# A nanobody on the helices and strand of an ABM domain

The binder covers a largely nonpolar patch on an ABM domain-containing protein from Rhizobiaceae, where a helical stretch leads through a proline-rich loop into a β-strand. All structures and outcomes here come from computation, so they are plausible but untested predictions.

Target sequence: MPSSKSDEQHLIVEFKTSTRNRDRVNALLQEFVGPAREEEGCLYYNLYQRSDEPNTFFILDGWANEEAAARHGESANVKRVLEPLLPLLVSPPSIIVSSRISD

Starting nanobody: EVQLVESGGGVVQPGGSLRLSCAASGFTLSGYYNYWYRQAAGIERELIASILVGDVAWYVDSVKGRFTISRDNSENTMYLQMNSLRAEDTGLYYCARDKGPFGGYRGTLTPDNLYWGQGTLVTVSS

Structure prediction before any mutation:
Amino acid sequence: MPSSKSDEQHLIVEFKTSTRNRDRVNALLQEFVGPAREEEGCLYYNLYQRSDEPNTFFILDGWANEEAAARHGESANVKRVLEPLLPLLVSPPSIIVSSRISD
Amino acid sequence: EVQLVESGGGVVQPGGSLRLSCAASGFTLSGYYNYWYRQAAGIERELIASILVGDVAWYVDSVKGRFTISRDNSENTMYLQMNSLRAEDTGLYYCARDKGPFGGYRGTLTPDNLYWGQGTLVTVSS
């Protein structure tokens, strides 16, 4: 799907957990990645573990437009993974919406 | 204008239950992340529960299994069912909403990025 820079939605999502739950959270977050990359409008979808604080994970994901990002957030796979994931987090996920300003 | 109005606070004995309500106006609850915070005297506000898009909930460990967050979209109202109350649950309970744009994702939890209600007092004492 072609995308216009001004229509794109770029997200930085932070997940914080405890050492006890870290491995389980890692495994659950991995379940987002493959299916998300197959969704219409997904530009990229990458999972990171913070190097200096390994109980913190980031997902950096980009979408062709707001509708594609909203469909992802409401998707059955996201809801399925969030249900066991959220009890393992020390806080709810933090989401930052960004605009791409480089070409 | 975005408004959040809490109600349902009161005095209960330990082991008792209360149901708090948060009536929203000026926006539709289901389109945003919504939160319950509480504040004991002399302490900073503590995030205790969140309801995310898709009605998936997060709880702080101290309330897990005792508190349940929910919402009724037809009444544009969020609830906090509090069971098995303890003395340490005493405090002023606030509902809050992210200030992010409608339909957008803004997960910054700093007080400056939230709309707040006025609070409802819960006292748990024997």

Numbering runs sequentially along each chain, with no antibody scheme, and edits always refer to the binder.

At the start, the binder's CDR2 residues L52, V56 and W58 gather around target L86. Binder W58 also lies along target residues 89 to 92 and hydrogen-bonds to the backbone of target L89. Binder L47, S50 and L109 surround target P92, while binder Y33, Y105 and G107 meet target I95.

## CDR2 and CDR3 across the patch

The first candidate, S50H+Y105T+G107R, is predicted to diminish binding. It has no reliable placement on the target, so its new contacts are unknown. Histidine may crowd target P92, or threonine may cover target L11 and I95 less well than tyrosine.

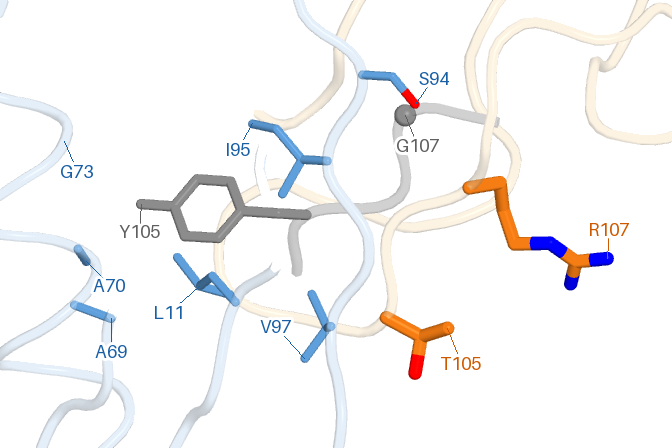
Y105T+G107R on the earlier pose near target L11 and I95, with old side chains gray, new ones orange and target residues blue. Throughout, dashed lines are the polar contacts of just the one model drawn; the text goes by what most predictions agree on, which may be fewer bonds.

V56L+R106Y+G107M, also made from the starting design, is predicted to bind far more tightly. Leucine keeps the contacts with target L82 and E83, and tyrosine rests on target V97, which arginine only grazed. Methionine retains glycine's backbone hydrogen bond to target I95 and adds packing against target P92 and I95. More buried nonpolar surface probably outweighs the reduced contact with target L86. This becomes the best design so far.

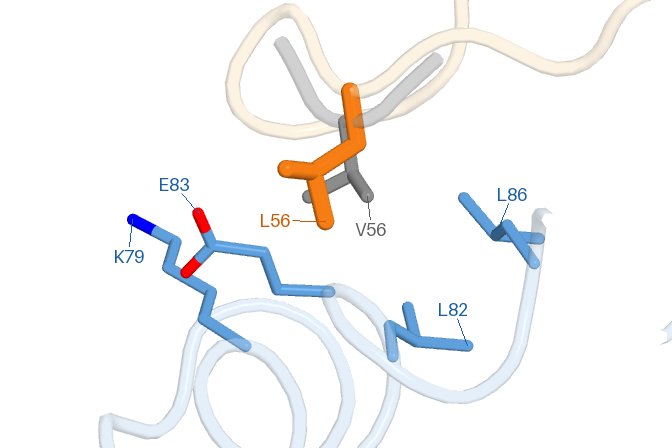
V56L beside target K79, L82, E83 and L86.

## The proline-rich loop and the strand

With W58L+Y105F+Y106F, the modelled interaction gets much weaker, and no definite binding geometry remains. Leucine lacks the broad indole ring that covers the target loop, while both phenylalanines give up hydroxyl groups near target I95 and V97.

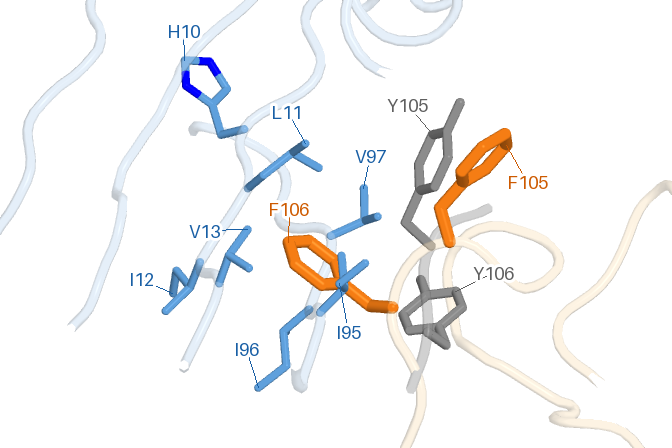
Y105F+Y106F on the earlier pose, near target I95 and V97.

V53K+W58A+Y106M is predicted to destabilize the complex greatly. The binder again has no clear position. Alanine would leave target V90, S91 and P92 without the indole's cover, a likely cause, although the other edits may contribute.

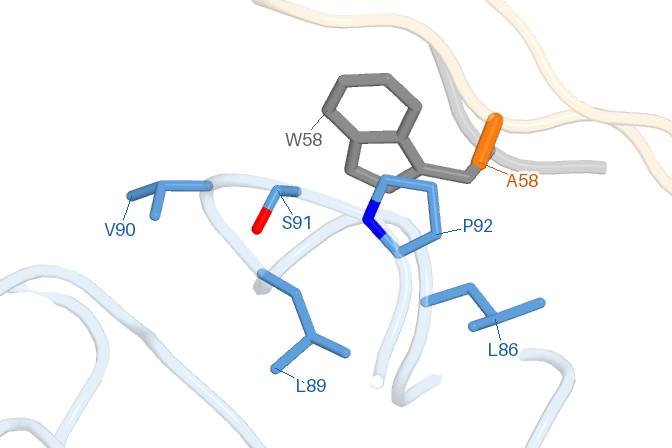
W58A beside target L89, V90, S91 and P92.

L52I+M107I+L109F is predicted to be harmless but brings no gain, so it is not kept. Binder I52 still meets target L86, and phenylalanine adds a contact with target S94. This may offset two losses: binder I107 only skims the strand, without the backbone hydrogen bond, and binder Y106 leaves target V97.

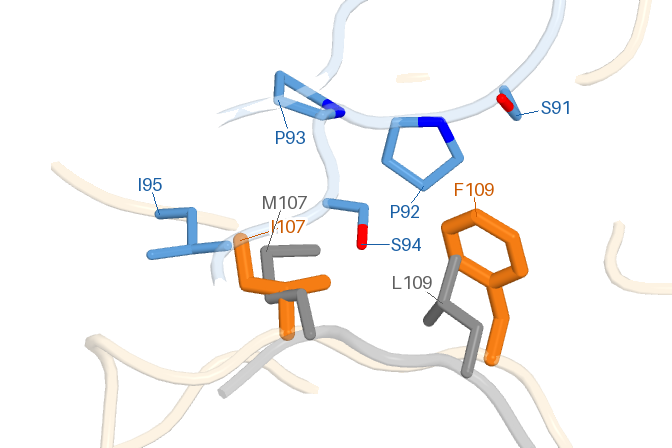
M107I+L109F near target P92, S94 and I95.

V53H+W58M+Y105D is predicted to be very harmful and yields no dependable pose. Flexible methionine may be a poor substitute for a flat ring on the loop, and aspartate would bring a charge close to nonpolar target I95.

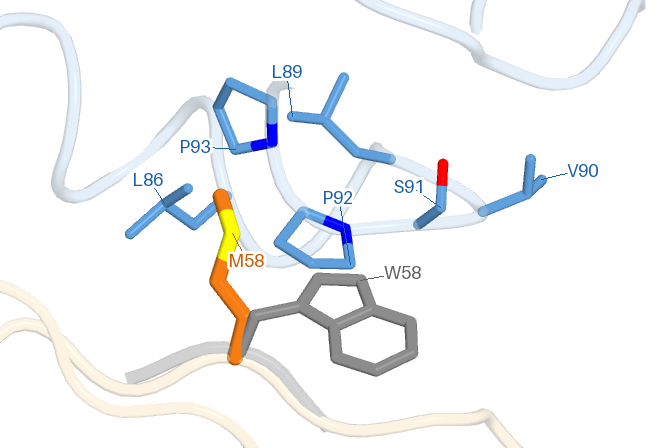
W58M on the earlier pose, along target L89 to P93.

S50Y+G54R+Y106W is predicted to bind much more weakly, with its placement unresolved. Every edit adds bulk. Tyrosine may be especially hard to fit, since the small serine it replaces already touches target P92.

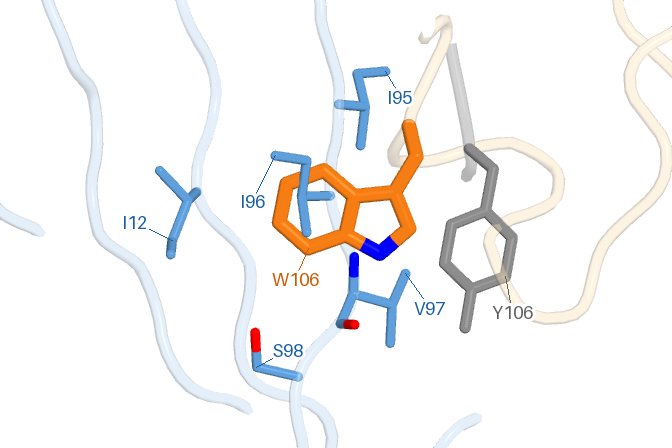
Y106W on the earlier pose, near target I95, I96 and V97.

## The helical side

V53F+G103S+Y105G leaves predicted binding about the same and is set aside. Phenylalanine settles against target E74 and serine reaches target A70, perhaps compensating for the tyrosine ring removed from target I95.

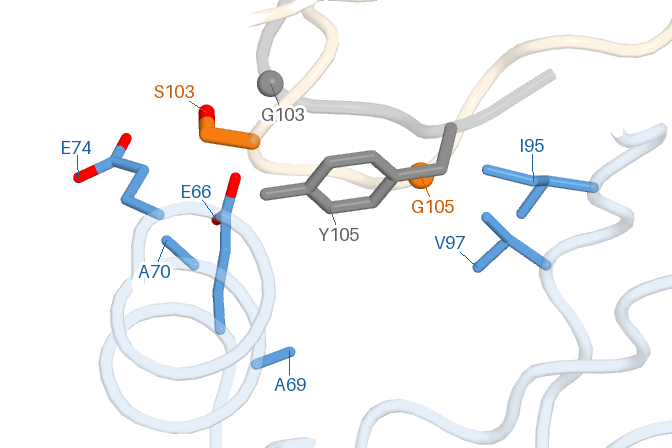
G103S+Y105G near target A70, I95 and V97.

G54F+Y105R+N113D is predicted to boost binding. Where glycine only brushed target K79, phenylalanine lies against target E74, V78 and K79. Even charged residues offer carbon-rich stems on which a ring can rest. Arginine trades target I95 for target L11 and A69, and binder position 113 has no lasting contact before or after. The added helical coverage plausibly explains the gain, and all three edits are carried forward.

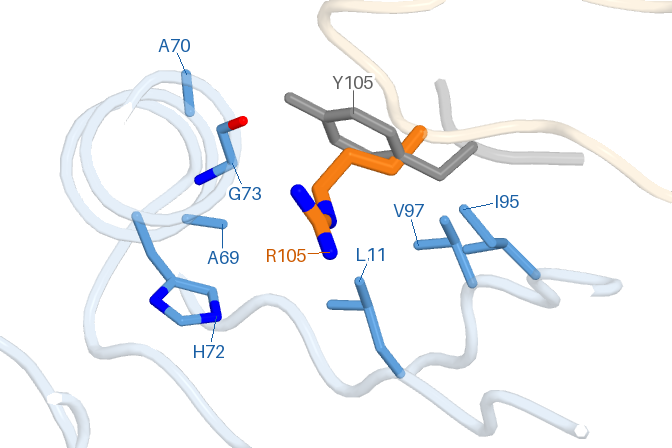
Y105R among target L11, A69 and I95.

F54R+L56Y+L109S is predicted to diminish binding sharply. Of phenylalanine's partners, arginine keeps only target E74, and its charge may be unwelcome near target K79. Tyrosine exchanges target E83 for K79, while serine gives up target P92.

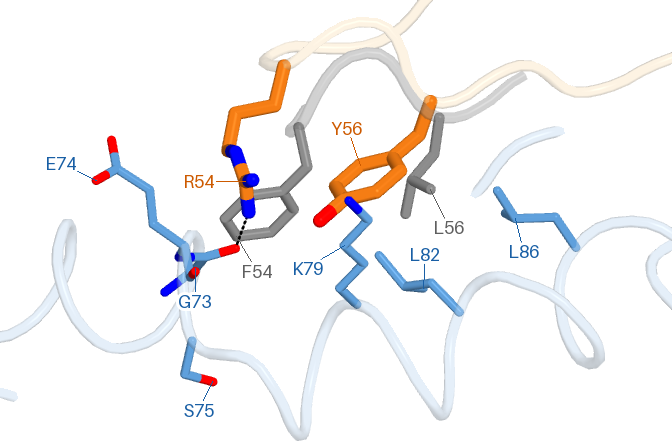
F54R+L56Y near target E74, K79 and L82, with the old binder laid onto the new pose.

## From the helices across to the strand

For L56V+W58Y+M107K, the prediction is a far less stable complex with no settled arrangement. Valine already occupied position 56 in the starting design, so the lost pose more likely reflects the smaller ring on the target loop or the new charge beside target P92 and I95.

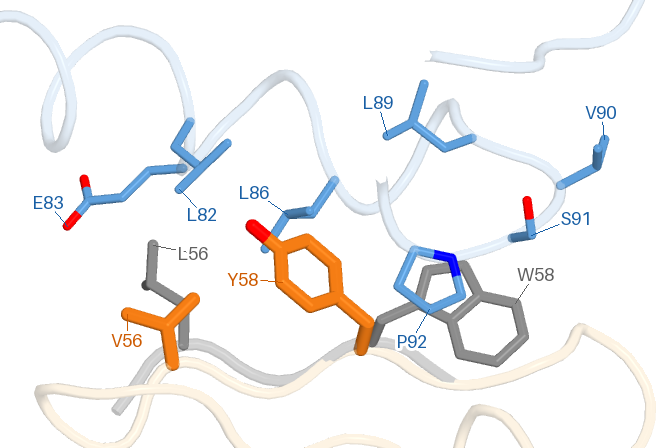
L56V+W58Y on the earlier pose, near target L82, L86 and P92.

With F54Q+G103L+L109S, the modelled interaction gets stronger. Glutamine stays against target E74 and K79 and adds hydrogen bonds to the backbone of target G73, E74 and S75. Its amide can both donate and accept, which suits backbone exposed where a helix ends. Leucine only grazes target V97 and serine loses target P92, so these bonds are the likeliest source of the gain.

Neighbors adjust too: binder L56 moves from target L86 to K79, and binder Y106 from target V97 to I96. Binder R105 leaves target A69 and now supplies the backbone bond to target I95. This becomes the best design so far.

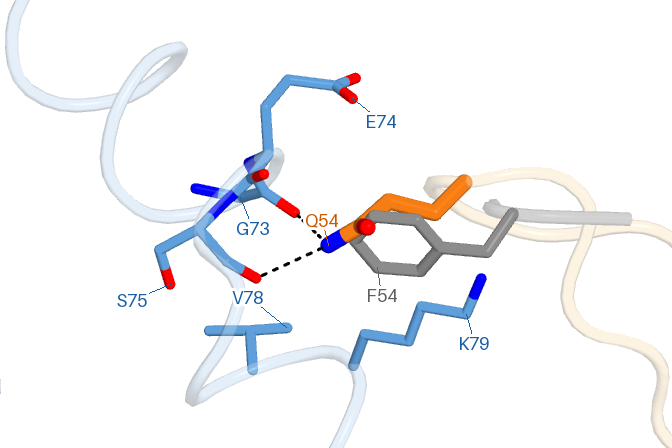
F54Q beside target G73, E74, S75 and K79.

W58V+G104I+R105M is predicted to be strongly harmful, and the binder cannot be placed with confidence. Methionine could in principle keep the backbone bond to target I95. Lost loop coverage is a more natural explanation, though replacing glycine may also restrict CDR3.

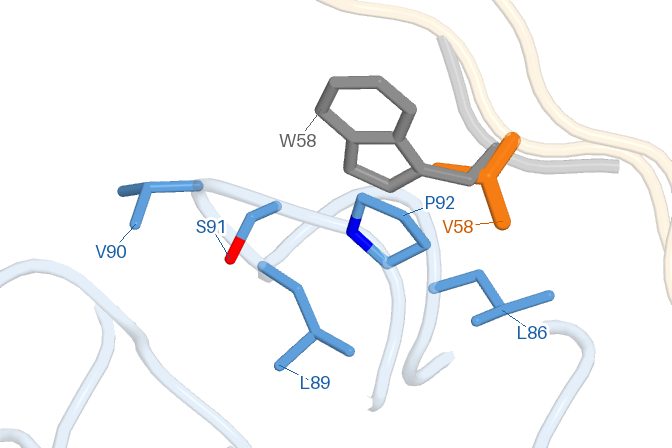
W58V on the earlier pose, along target L89 to P92.

V53K+R105Y+Y106H is predicted to bind more weakly. Lysine forms a salt bridge with target E74, tyrosine meets target V97, and histidine takes over the backbone bond to target I95. However, binder Q54 loses its bonds to target G73 and S75, a cost the salt bridge may not repay.

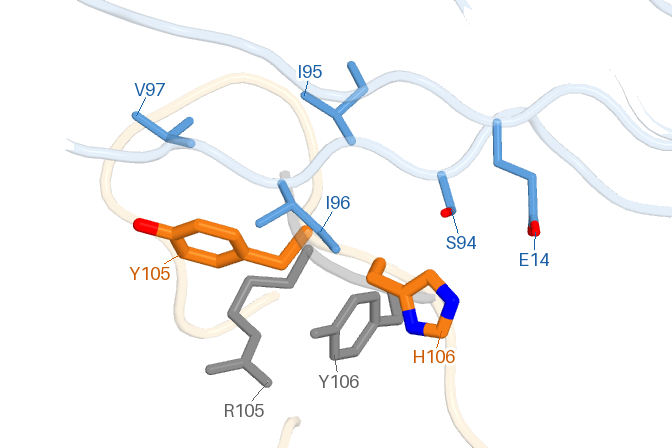
R105Y+Y106H beside target I95, I96 and V97.

## The tip of CDR2

L52V+V53M+Y106Q is predicted to be neutral and is not adopted. Valine still reaches target L86, which binder L56 also regains, and methionine contacts target L82 in place of G73. Glutamine loosens the contact with target I96, so gains and losses appear to cancel.

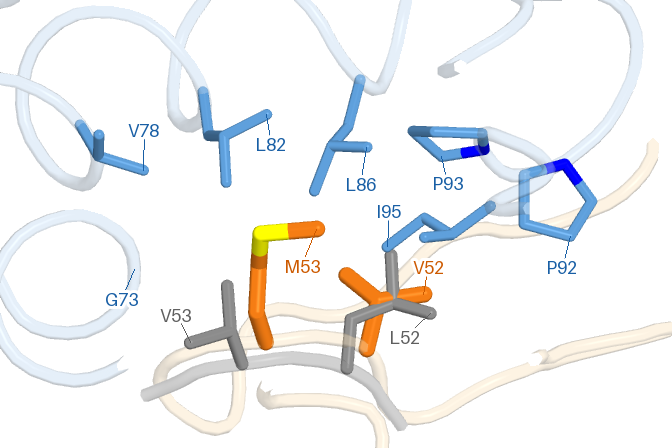
L52V+V53M near target G73, L82 and L86.

V53P+Q54G+Y106T is predicted to destabilize the complex severely. Binder positions 53 and 54 both disengage, removing the hydrogen bonds to target G73, E74 and S75, and threonine hardly reaches the strand. Binder L56 regains target L86, apparently too little to compensate.

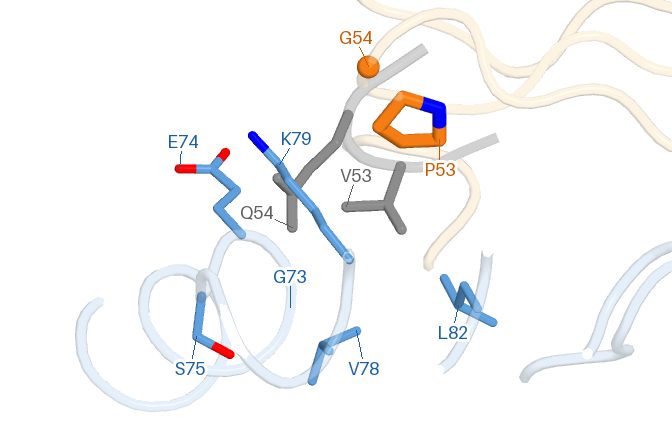
V53P+Q54G near target G73, E74, S75 and K79.

Q54G+A57T+R105G makes the modelled interaction far weaker. Glutamine's hydrogen bonds vanish, as does the backbone bond from binder position 105 to target I95, while threonine remains marginal at target L86. The binder shifts, its Y33 leaving target I95 and its S50 leaving target P92. Loosening both ends of the interface may let it slide.

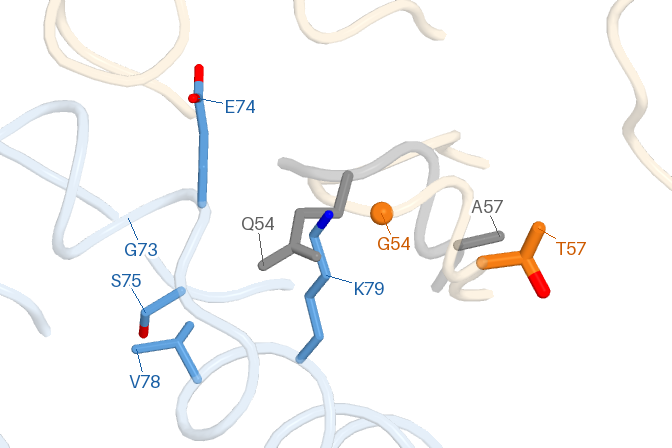
Q54G+A57T with target G73, E74, S75 and K79.

## Around the target's P92

L52W+W58F+G104V is predicted to bind far more weakly, and no convincing pose emerges. Phenylalanine is aromatic but lacks tryptophan's hydrogen-bond donor, and the new tryptophan may be too large beside target L86.

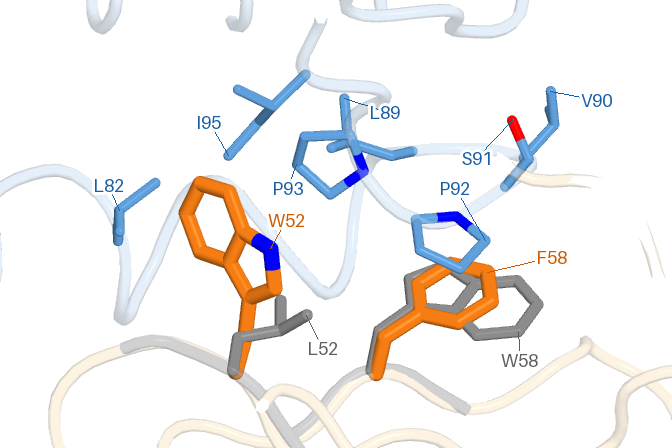
L52W+W58F near target L82, L89 and P92.

Y33W+S50F+L56Y is predicted to diminish binding greatly. With no trustworthy pose, the cause is uncertain, but larger rings may overfill existing contacts with target I95, P92 and L82.

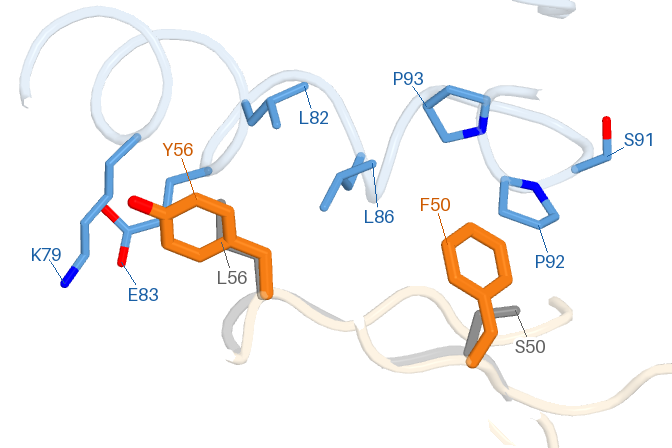
S50F+L56Y on the earlier pose, near target L82, E83 and P92.

## What the target surface favors

The overall best design comes from F54Q+G103L+L109S. Relative to the start it carries G54Q+V56L+G103L+Y105R+R106Y+G107M+L109S+N113D, and it is predicted to bind far more tightly.

Final nanobody: EVQLVESGGGVVQPGGSLRLSCAASGFTLSGYYNYWYRQAAGIERELIASILVQDLAWYVDSVKGRFTISRDNSENTMYLQMNSLRAEDTGLYYCARDKGPFLGRYMTSTPDDLYWGQGTLVTVSS

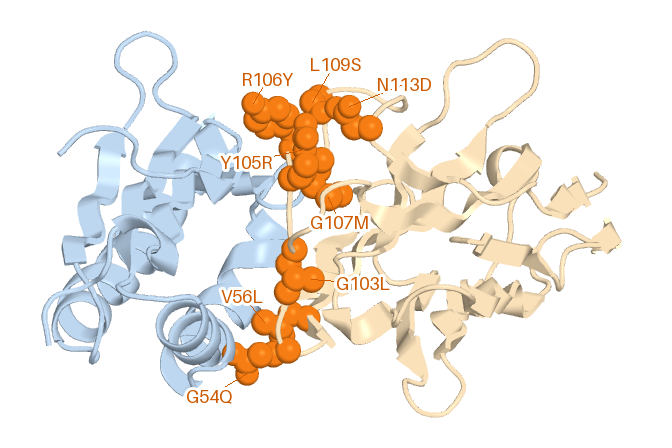
The final complex, with the target pale blue, the binder pale orange and side chains that differ from the start as orange spheres.

Because edits always come in groups, preferences at single positions are inferences. The predictions most consistently favor tryptophan at binder position 58, covering the target loop and bonding to its backbone. Every candidate that replaces it fares far worse, even with another aromatic residue. Binder Y33, L47 and K64 keep their supporting contacts with target I95, P92 and P87 respectively.

On the helical side, the predictions favor glutamine at binder position 54 for backbone hydrogen bonds, flanked by medium-sized aliphatic side chains at 52 and 56. Toward the strand, they favor methionine at 107 against target P92, tyrosine at 106, and a CDR3 backbone bond to target I95. Binder positions 53, 103, 105 and 109 appear more permissive.

The predictions argue against rings at binder positions 50 and 56, a charge at 107, and trading away the hydrogen bonds of binder Q54, even for a salt bridge.